Scientist: The target is a HEAT repeat domain-containing protein from a Betaproteobacteria bacterium.

Target sequence: MESEETLRWPTNLDRPAIEQRIAQARAIAEKNGWQELVPLLSGLEGKPAAEIAKKVMAALDWLQTQPEQRQFALQLQMVALNLKNLKK

Starting nanobody: QVQLVESGGGLVQPGGSLRLSCVDSRSISSAIFLNWYRQAPGKERELVAALFGRGGAVYADSVKGRFTISRDNAKNTVYLQMRDLKPEDTAVYYCNLLYPSGDYFAPWGQGTQVTVSS

The two are predicted to dock like this:
Amino acid sequence: MESEETLRWPTNLDRPAIEQRIAQARAIAEKNGWQELVPLLSGLEGKPAAEIAKKVMAALDWLQTQPEQRQFALQLQMVALNLKNLKK
Amino acid sequence: QVQLVESGGGLVQPGGSLRLSCVDSRSISSAIFLNWYRQAPGKERELVAALFGRGGAVYADSVKGRFTISRDNAKNTVYLQMRDLKPEDTAVYYCNLLYPSGDYFAPWGQGTQVTVSS
Repeated sequence: MESEETLRWPTNLDRPAIEQRIAQARAIAEKNGWQELVPLLSGLEGKPAAEIAKKVMAALDWLQTQPEQRQFALQLQMVALNLKNLKK
Repeated sequence: QVQLVESGGGLVQPGGSLRLSCVDSRSISSAIFLNWYRQAPGKERELVAALFGRGGAVYADSVKGRFTISRDNAKNTVYLQMRDLKPEDTAVYYCNLLYPSGDYFAPWGQGTQVTVSS
């Protein structure tokens, strides 16, 4: 499920790859019972990049208060970076 | 226009030290994450260190114990203190700050070159 590529911090993902990473993050949140994150990471396919970014940023804001999940927070930072790079 | 400016790089011998600086036009006190990345020729950009806005830092395994990320909100500056530098640390170093609103990440700056060689 996790791939070693999530640890390499790519900066050039396309839209489908970003959505795949969000789905992977949602699955991790569901499996671990992180109730605050699941709604923020759900229902995002096909949405405007700005709307997706707001949800991902809300998830990152919540994660700031969860020091034991900092590695997961770094993964979502990579998603936010790639959403920024999608702007054309 | 928002612009990040990195500085402090240079040529240094193995075992040496450098402190990198990053200044943003926006107030860094509002940033959620403050990050340093690096990119060696022919490689993807990689995260080196991240400072969480509410405190705490995470480092890549290759730099733990040698690098320290910090900030000075009064000077609006993020730092990367690098000690015990090794040839594999040679790269262009970039900072990148994540803000809660607006244009979440600033465009990448030009970076600052760090070269570690004997």

Colleague: All structures and outcomes here are computed, not measured by experiment.

Scientist: Does F52M, in CDR2 and numbered sequentially along the chain, improve predicted recognition of the target?

Colleague: Yes, it does. The binder's Phe52 lies against the target's Arg70 and Ala73, whereas methionine meets Pro67 and Arg70. The binder's Val58 also gains the target's Gln71, and its Leu98 gains Gln77. A flexible chain may settle here more easily than a rigid ring. This design becomes the template, the running best that each round builds on.

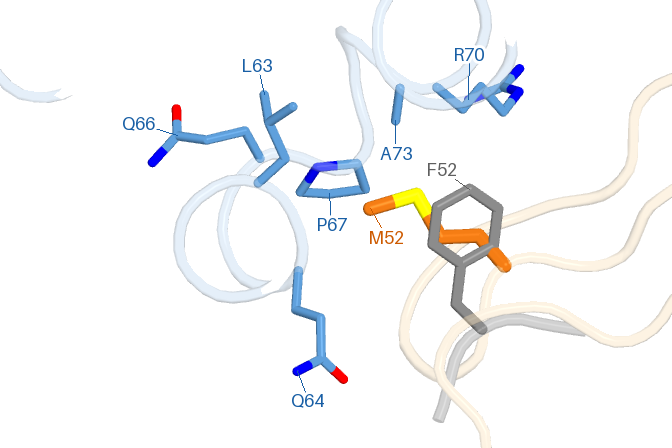
F52M near target Pro67, Arg70 and Ala73, with the old side chain gray, the new one orange and target residues blue. The close-ups each come from a single predicted structure, whose polar contacts are dashed; the text follows the consensus of the predictions, so the two can differ.

Scientist: Does L98F, in CDR3, improve binding?

Colleague: No, it makes predicted binding worse. The ring keeps leucine's contacts with the target's Met57 and Gln77 and adds Leu60, but other binder residues lose theirs with Gln71, Leu74 and Ala80. The extra bulk may unsettle the surrounding fit, so leucine stays.

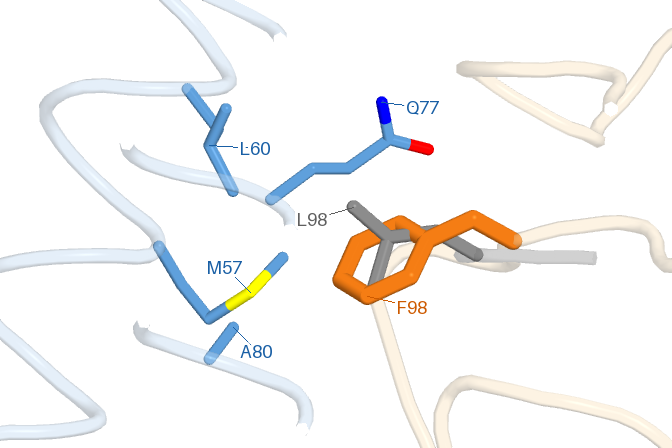
L98F with target Met57, Leu60, Gln77 and Ala80.

Scientist: Weaker or stronger: the binder with R54K, in CDR2?

Colleague: Neither, by prediction. Arginine and lysine are both long and positive, and both rest against the target's Gln64. The template keeps arginine.

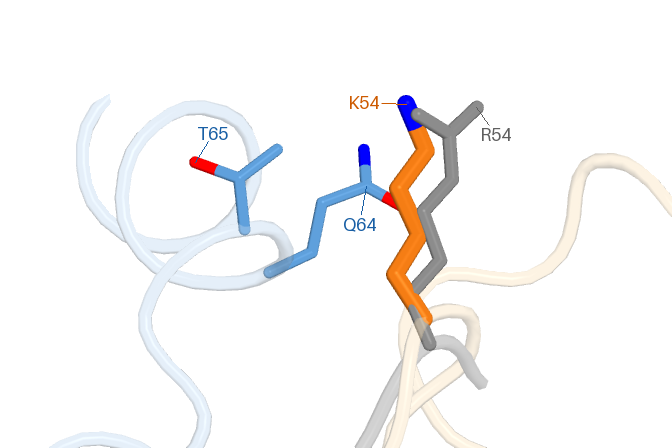
R54K beside target Gln64 and Thr65.

Scientist: Does V58E, also in CDR2, confer improved recognition?

Colleague: Yes, predicted recognition improves. Valine simply touches the target's Arg70, Gln71 and Leu74. Glutamate keeps Leu74 while forming a salt bridge with Arg70 and a hydrogen bond to Gln71, so it probably suits both the greasy and the polar parts of this patch. The binder's Tyr104 also picks up the target's Ala80 and Lys84. V58E joins the template.

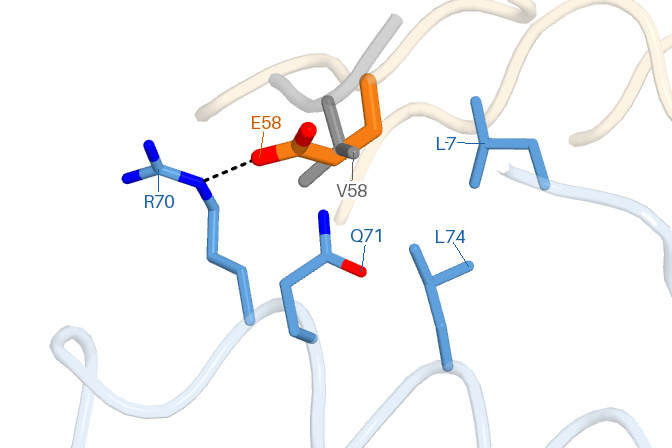
V58E with target Arg70, Gln71 and Leu74.

Scientist: Does R54K improve binding on this new template?

Colleague: No, it's predicted to be roughly neutral. Lysine again leans on the target's Gln64, and added contacts elsewhere, with Leu74 and Gln71, make no clear difference. Arginine remains.

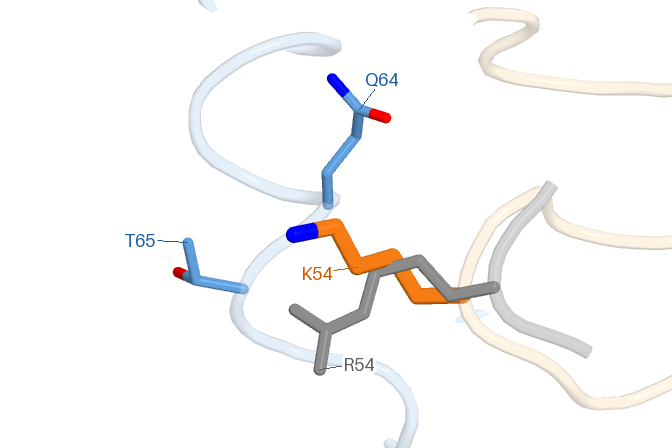
R54K next to target Gln64 and Thr65.

Scientist: Weaker or stronger with I32T+N35T in CDR1, plus L98Y?

Colleague: Much weaker in the prediction, and the edits are dropped. In the template, Ile32 covers the target's Leu60 and Gln64, Asn35 hydrogen-bonds to its Gln77, and Leu98 touches its Met57 and Gln77. The variant has no reliable placement on the target, so I can't describe new contacts or single out an edit.

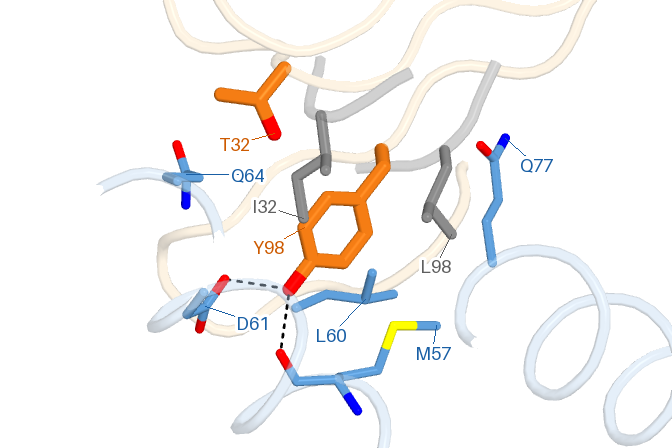
I32T and L98Y with target Met57, Leu60, Asp61, Gln64 and Gln77.

Scientist: Does F33W, in CDR1, give better recognition?

Colleague: No, predicted recognition worsens. Tryptophan meets the same target residues as phenylalanine, Ala73, Leu74 and Gln77, and the binder's Met52 gains the target's Gln64. The contacts don't explain the decline, though the larger ring may fit less comfortably. Phenylalanine stays.

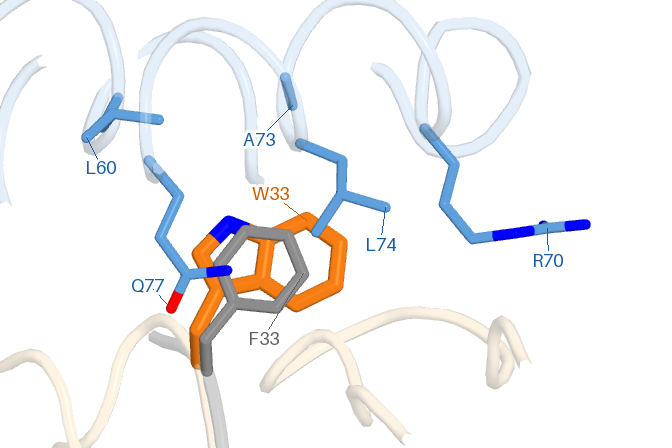
F33W among target Leu60, Ala73, Leu74 and Gln77.

Scientist: Does F33L+E58L+Y104F, with an edit in each CDR, improve binding?

Colleague: No, predicted binding is far worse. The binder's Leu33 keeps only the target's Gln77. Leu58 touches the target's Leu7 and Leu74 but cannot make glutamate's bonds to Arg70 and Gln71. Phe104 retains tyrosine's contacts and adds the target's Leu83. The binder also shifts, and its Asn35 loses the hydrogen bond to Gln77. The lost polar bonds could matter, but these edits can't be separated. None is kept.

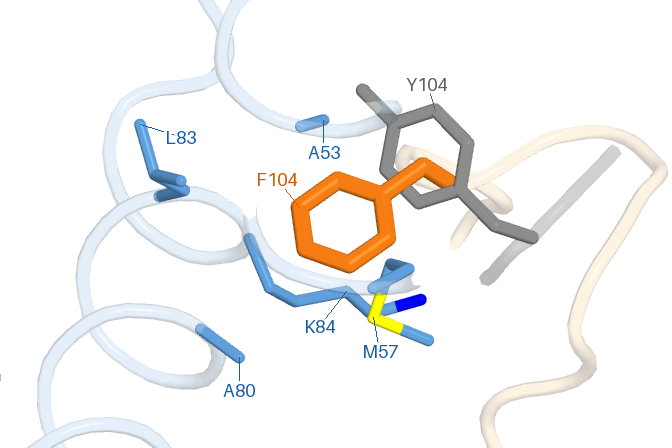
Y104F with target Ala53, Met57, Ala80, Leu83 and Lys84, the old binder laid onto the new pose.

Scientist: And S30R+E58I+Y104F: weaker or stronger?

Colleague: Predicted to be much weaker. Position 30, in CDR1, has no lasting target contact as serine or arginine. Ile58 trades glutamate's polar bonds for contact with the target's Thr6 and Trp9, keeping Leu74. Phe104 keeps the target's Met57 and gains Lys54, but leaves Ala53, Ala80 and Lys84. The binder moves, and its Asp103 loses a salt bridge to Lys84. Again the blame can't be divided, and the template stands.

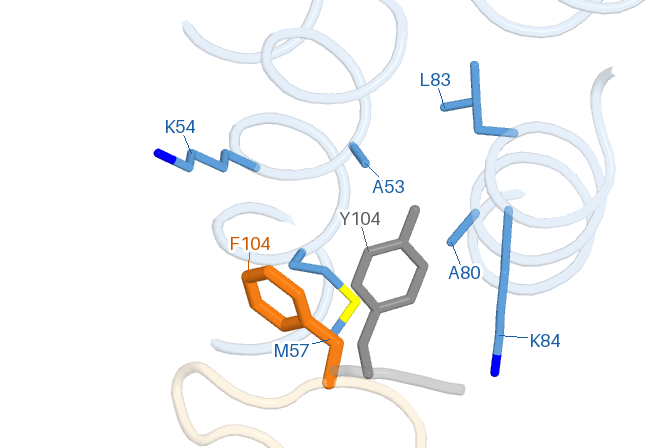
Y104F with target Ala53, Lys54, Met57, Ala80 and Lys84.

Scientist: Does F105I, in CDR3, improve recognition?

Colleague: No, recognition is expected to worsen. The binder's Phe105 spreads over the target's Gln77, Ala80, Leu81 and Lys84, along one face of a helix, while isoleucine only grazes Lys84. Being hydrophobic is apparently not enough without the ring's reach and breadth. Phenylalanine is retained.

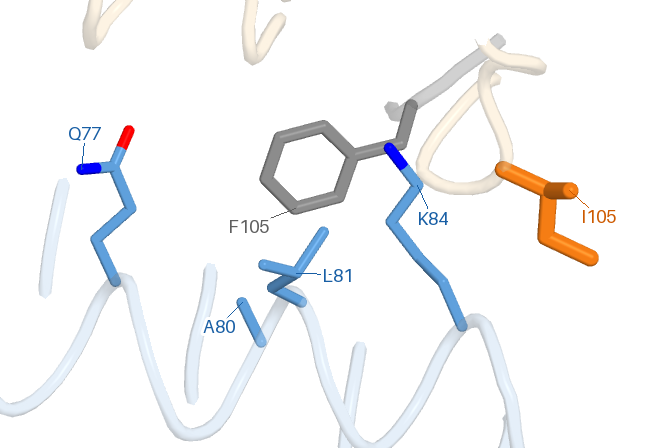
F105I facing target Gln77, Ala80, Leu81 and Lys84.

Scientist: Does L98Y on its own improve binding?

Colleague: No, it makes predicted binding far worse, so leucine stays. Tyrosine hydrogen-bonds to the target's Asp61 and the backbone of Met57, and touches Met57 and Leu60, but gives up Gln77. Meanwhile the binder's Phe33 slips from the target's Leu74 to Leu60, and its Tyr104 loses Ala53 and Ala80. As with phenylalanine, a ring here seems to disturb its neighbours, and new hydrogen bonds don't compensate. This edit alone could account for the poor result of I32T+N35T+L98Y.

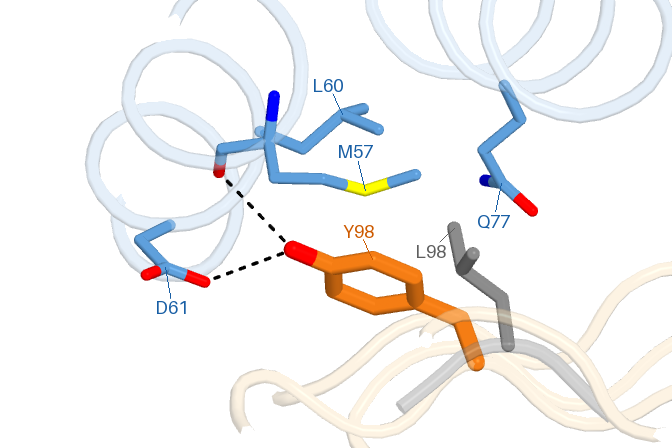
L98Y with target Met57, Leu60, Asp61 and Gln77.

Scientist: Weaker or stronger: the binder with E58N?

Colleague: Far weaker, as modelled. Asparagine is shorter and uncharged. It still touches the target's Arg70, but the salt bridge, the Gln71 hydrogen bond and the Leu74 contact all go. The binder shifts, also losing the salt bridge from its Asp103 to the target's Lys84. This single edit suggests that glutamate's charge and length matter beyond mere polarity. The template keeps it.

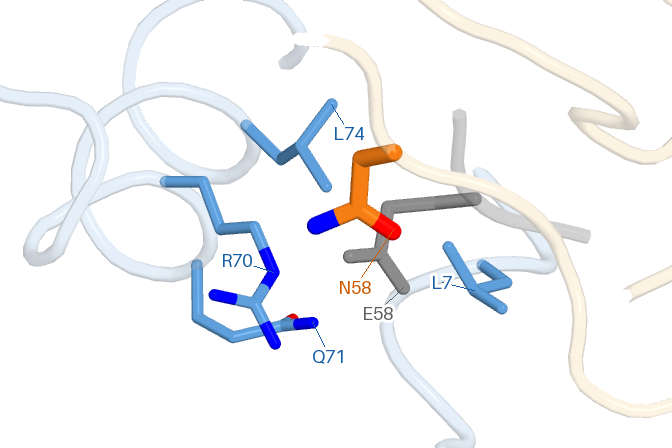
E58N with target Arg70, Gln71 and Leu74.

Scientist: Does M52R confer improved recognition?

Colleague: No, predicted recognition worsens sharply. Methionine sits against the target's Arg70 and Ala73 in this template. Arginine instead touches Pro67 and hydrogen-bonds to the backbone of Leu63 and Gln66. The binder's Glu58 loses its bond to the target's Gln71, its Phe33 loses Leu74, and its Lys64 comes close to the similarly charged Arg70. Extra positive charge may be unwelcome around that arginine. Methionine stays.

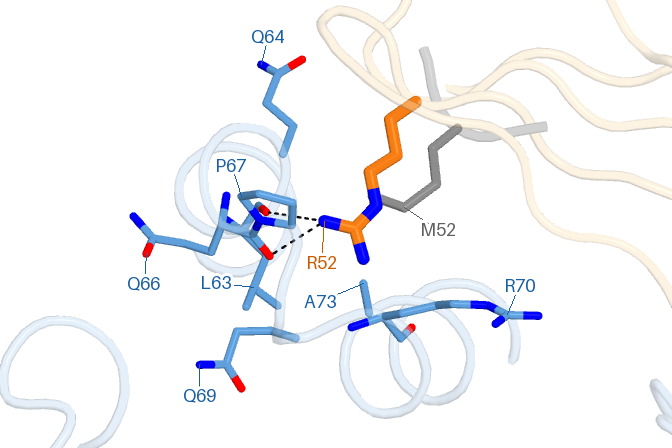
M52R with target Leu63, Gln66, Pro67, Arg70 and Ala73.

Scientist: Does Y59I, in CDR2, improve binding?

Colleague: No, the computed binding is worse. Neither side chain makes steady contact with the target, yet the binder's Tyr104 loses the target's Ala80 and Lys84, and its Phe105 loses Gln77. The effect may be indirect, with tyrosine supporting the nanobody's own structure, but the contacts don't establish that. The edit is dropped.

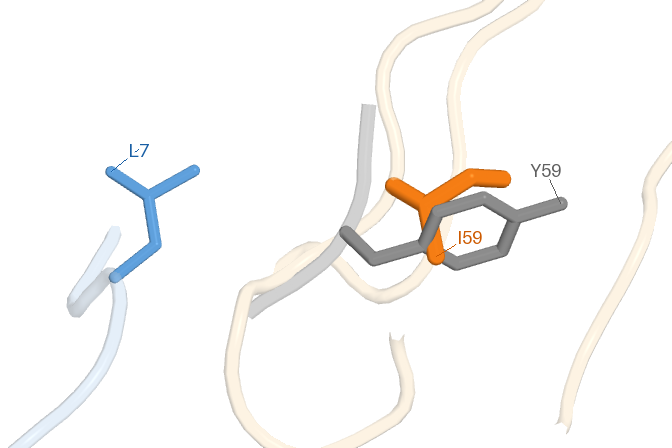
Y59I with target Leu7.

Scientist: Is R54Q+L98Q+Y104F weaker or stronger?

Colleague: Much weaker, by prediction. The template's Arg54 meets the target's Gln64, its Leu98 meets Met57 and Gln77, and its Tyr104 spans Ala53, Met57, Ala80 and Lys84. The variant finds no dependable binding position, so its contacts are unknown. Polar glutamine might suit Met57 less than leucine does, but nothing isolates that edit. The template is unchanged.

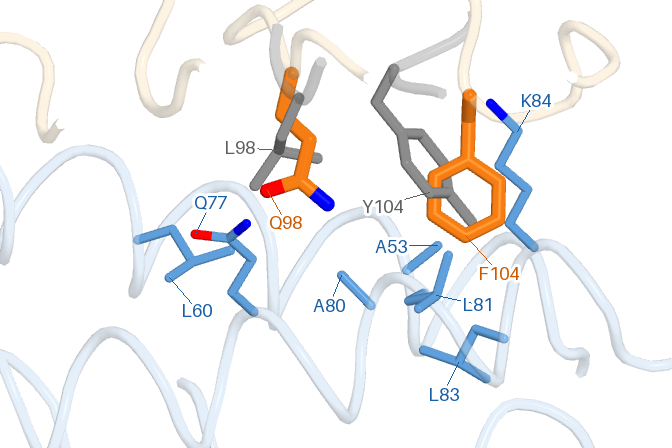
L98Q and Y104F with target Ala53, Leu60, Gln77, Ala80 and Lys84.

Scientist: Does F33Y improve recognition of the target?

Colleague: No, modelled recognition declines. Tyrosine hydrogen-bonds to the backbone of the target's Leu60 and touches Leu60, Gln64, Ala73 and Gln77, but leaves Leu74. The binder's Leu98 and Phe105 both lose the target's Gln77. Together with tryptophan, this suggests the site disfavors a ring larger or more polar than phenylalanine, which stays.

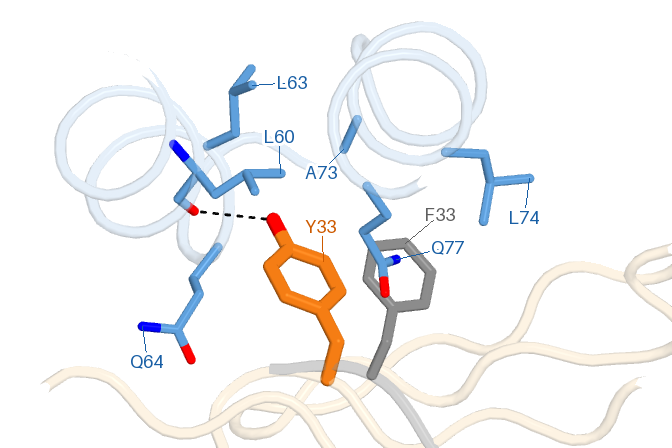
F33Y with target Leu60, Gln64, Ala73, Leu74 and Gln77.

Scientist: Does N35L+Y99A+P100L, spanning CDR1 and CDR3, improve binding?

Colleague: Yes, predicted binding improves, and the edits enter the template. Leu35 rests against the target's Gln77 instead of hydrogen-bonding to it, and the binder's framework Tyr37 now supplies such a bond. Position 99 only brushes the target's Met57, before and after. Proline at 100 does likewise, whereas leucine lies against Met57 and Asp61. The binder's Glu46 and Ala50 gain the target's Leu7 and Leu74, respectively, though its Tyr104 loses Ala80 and Lys84. Better nonpolar coverage, with Gln77 still paired, may explain the gain, but the credit belongs to the set.

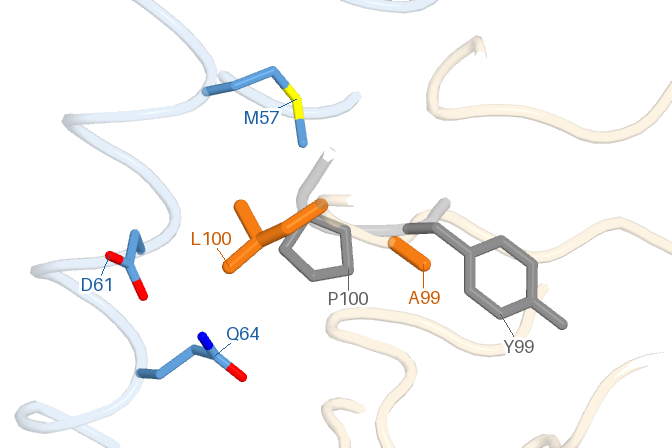
Y99A and P100L with target Met57, Asp61 and Gln64.

Scientist: Which design is best overall?

Colleague: That last one, carrying N35L+F52M+V58E+Y99A+P100L. It is predicted to bind far better than the starting nanobody, with moderate confidence in the modelled interface.

Final sequence: QVQLVESGGGLVQPGGSLRLSCVDSRSISSAIFLLWYRQAPGKERELVAALMGRGGAEYADSVKGRFTISRDNAKNTVYLQMRDLKPEDTAVYYCNLLALSGDYFAPWGQGTQVTVSS

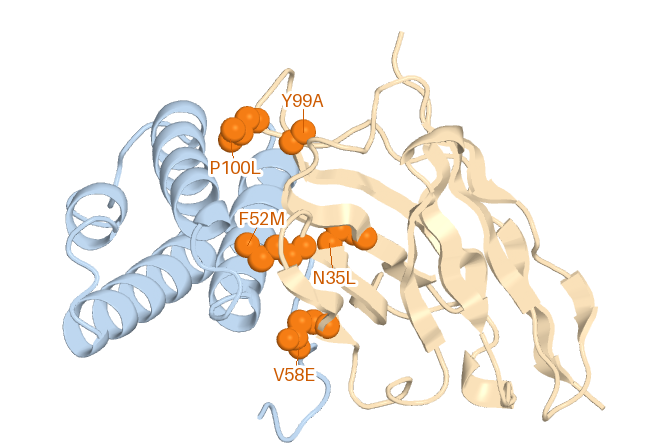
The whole final complex, with the target pale blue, the binder pale orange and side chains that differ from the start as orange spheres.

Scientist: So what does this target want from a binder?

Colleague: The predictions favor closely fitted nonpolar side chains on its helices, with a few well-placed polar partners. On the binder, that means phenylalanine at 33 against the target's Ala73, Leu74 and Gln77, phenylalanine at 105 over Ala80, Leu81 and Lys84, and leucine at 98 against Met57 and Gln77. Around the target's Arg70, they favor flexible, neutral methionine at 52 and glutamate at 58, which forms the salt bridge and also bonds to Gln71.

Leucines at 35 and 100 are favored as a set with alanine at 99, with the binder's Tyr37 hydrogen-bonding to the target's Gln77. Position 54 accepts arginine or lysine.

The predictions argue against aromatic rings at 98, tryptophan or tyrosine at 33, arginine at 52, removing the charge at 58, and isoleucine at 59 or 105. A new hydrogen bond is no assurance of better predicted binding when neighbouring contacts are lost with it.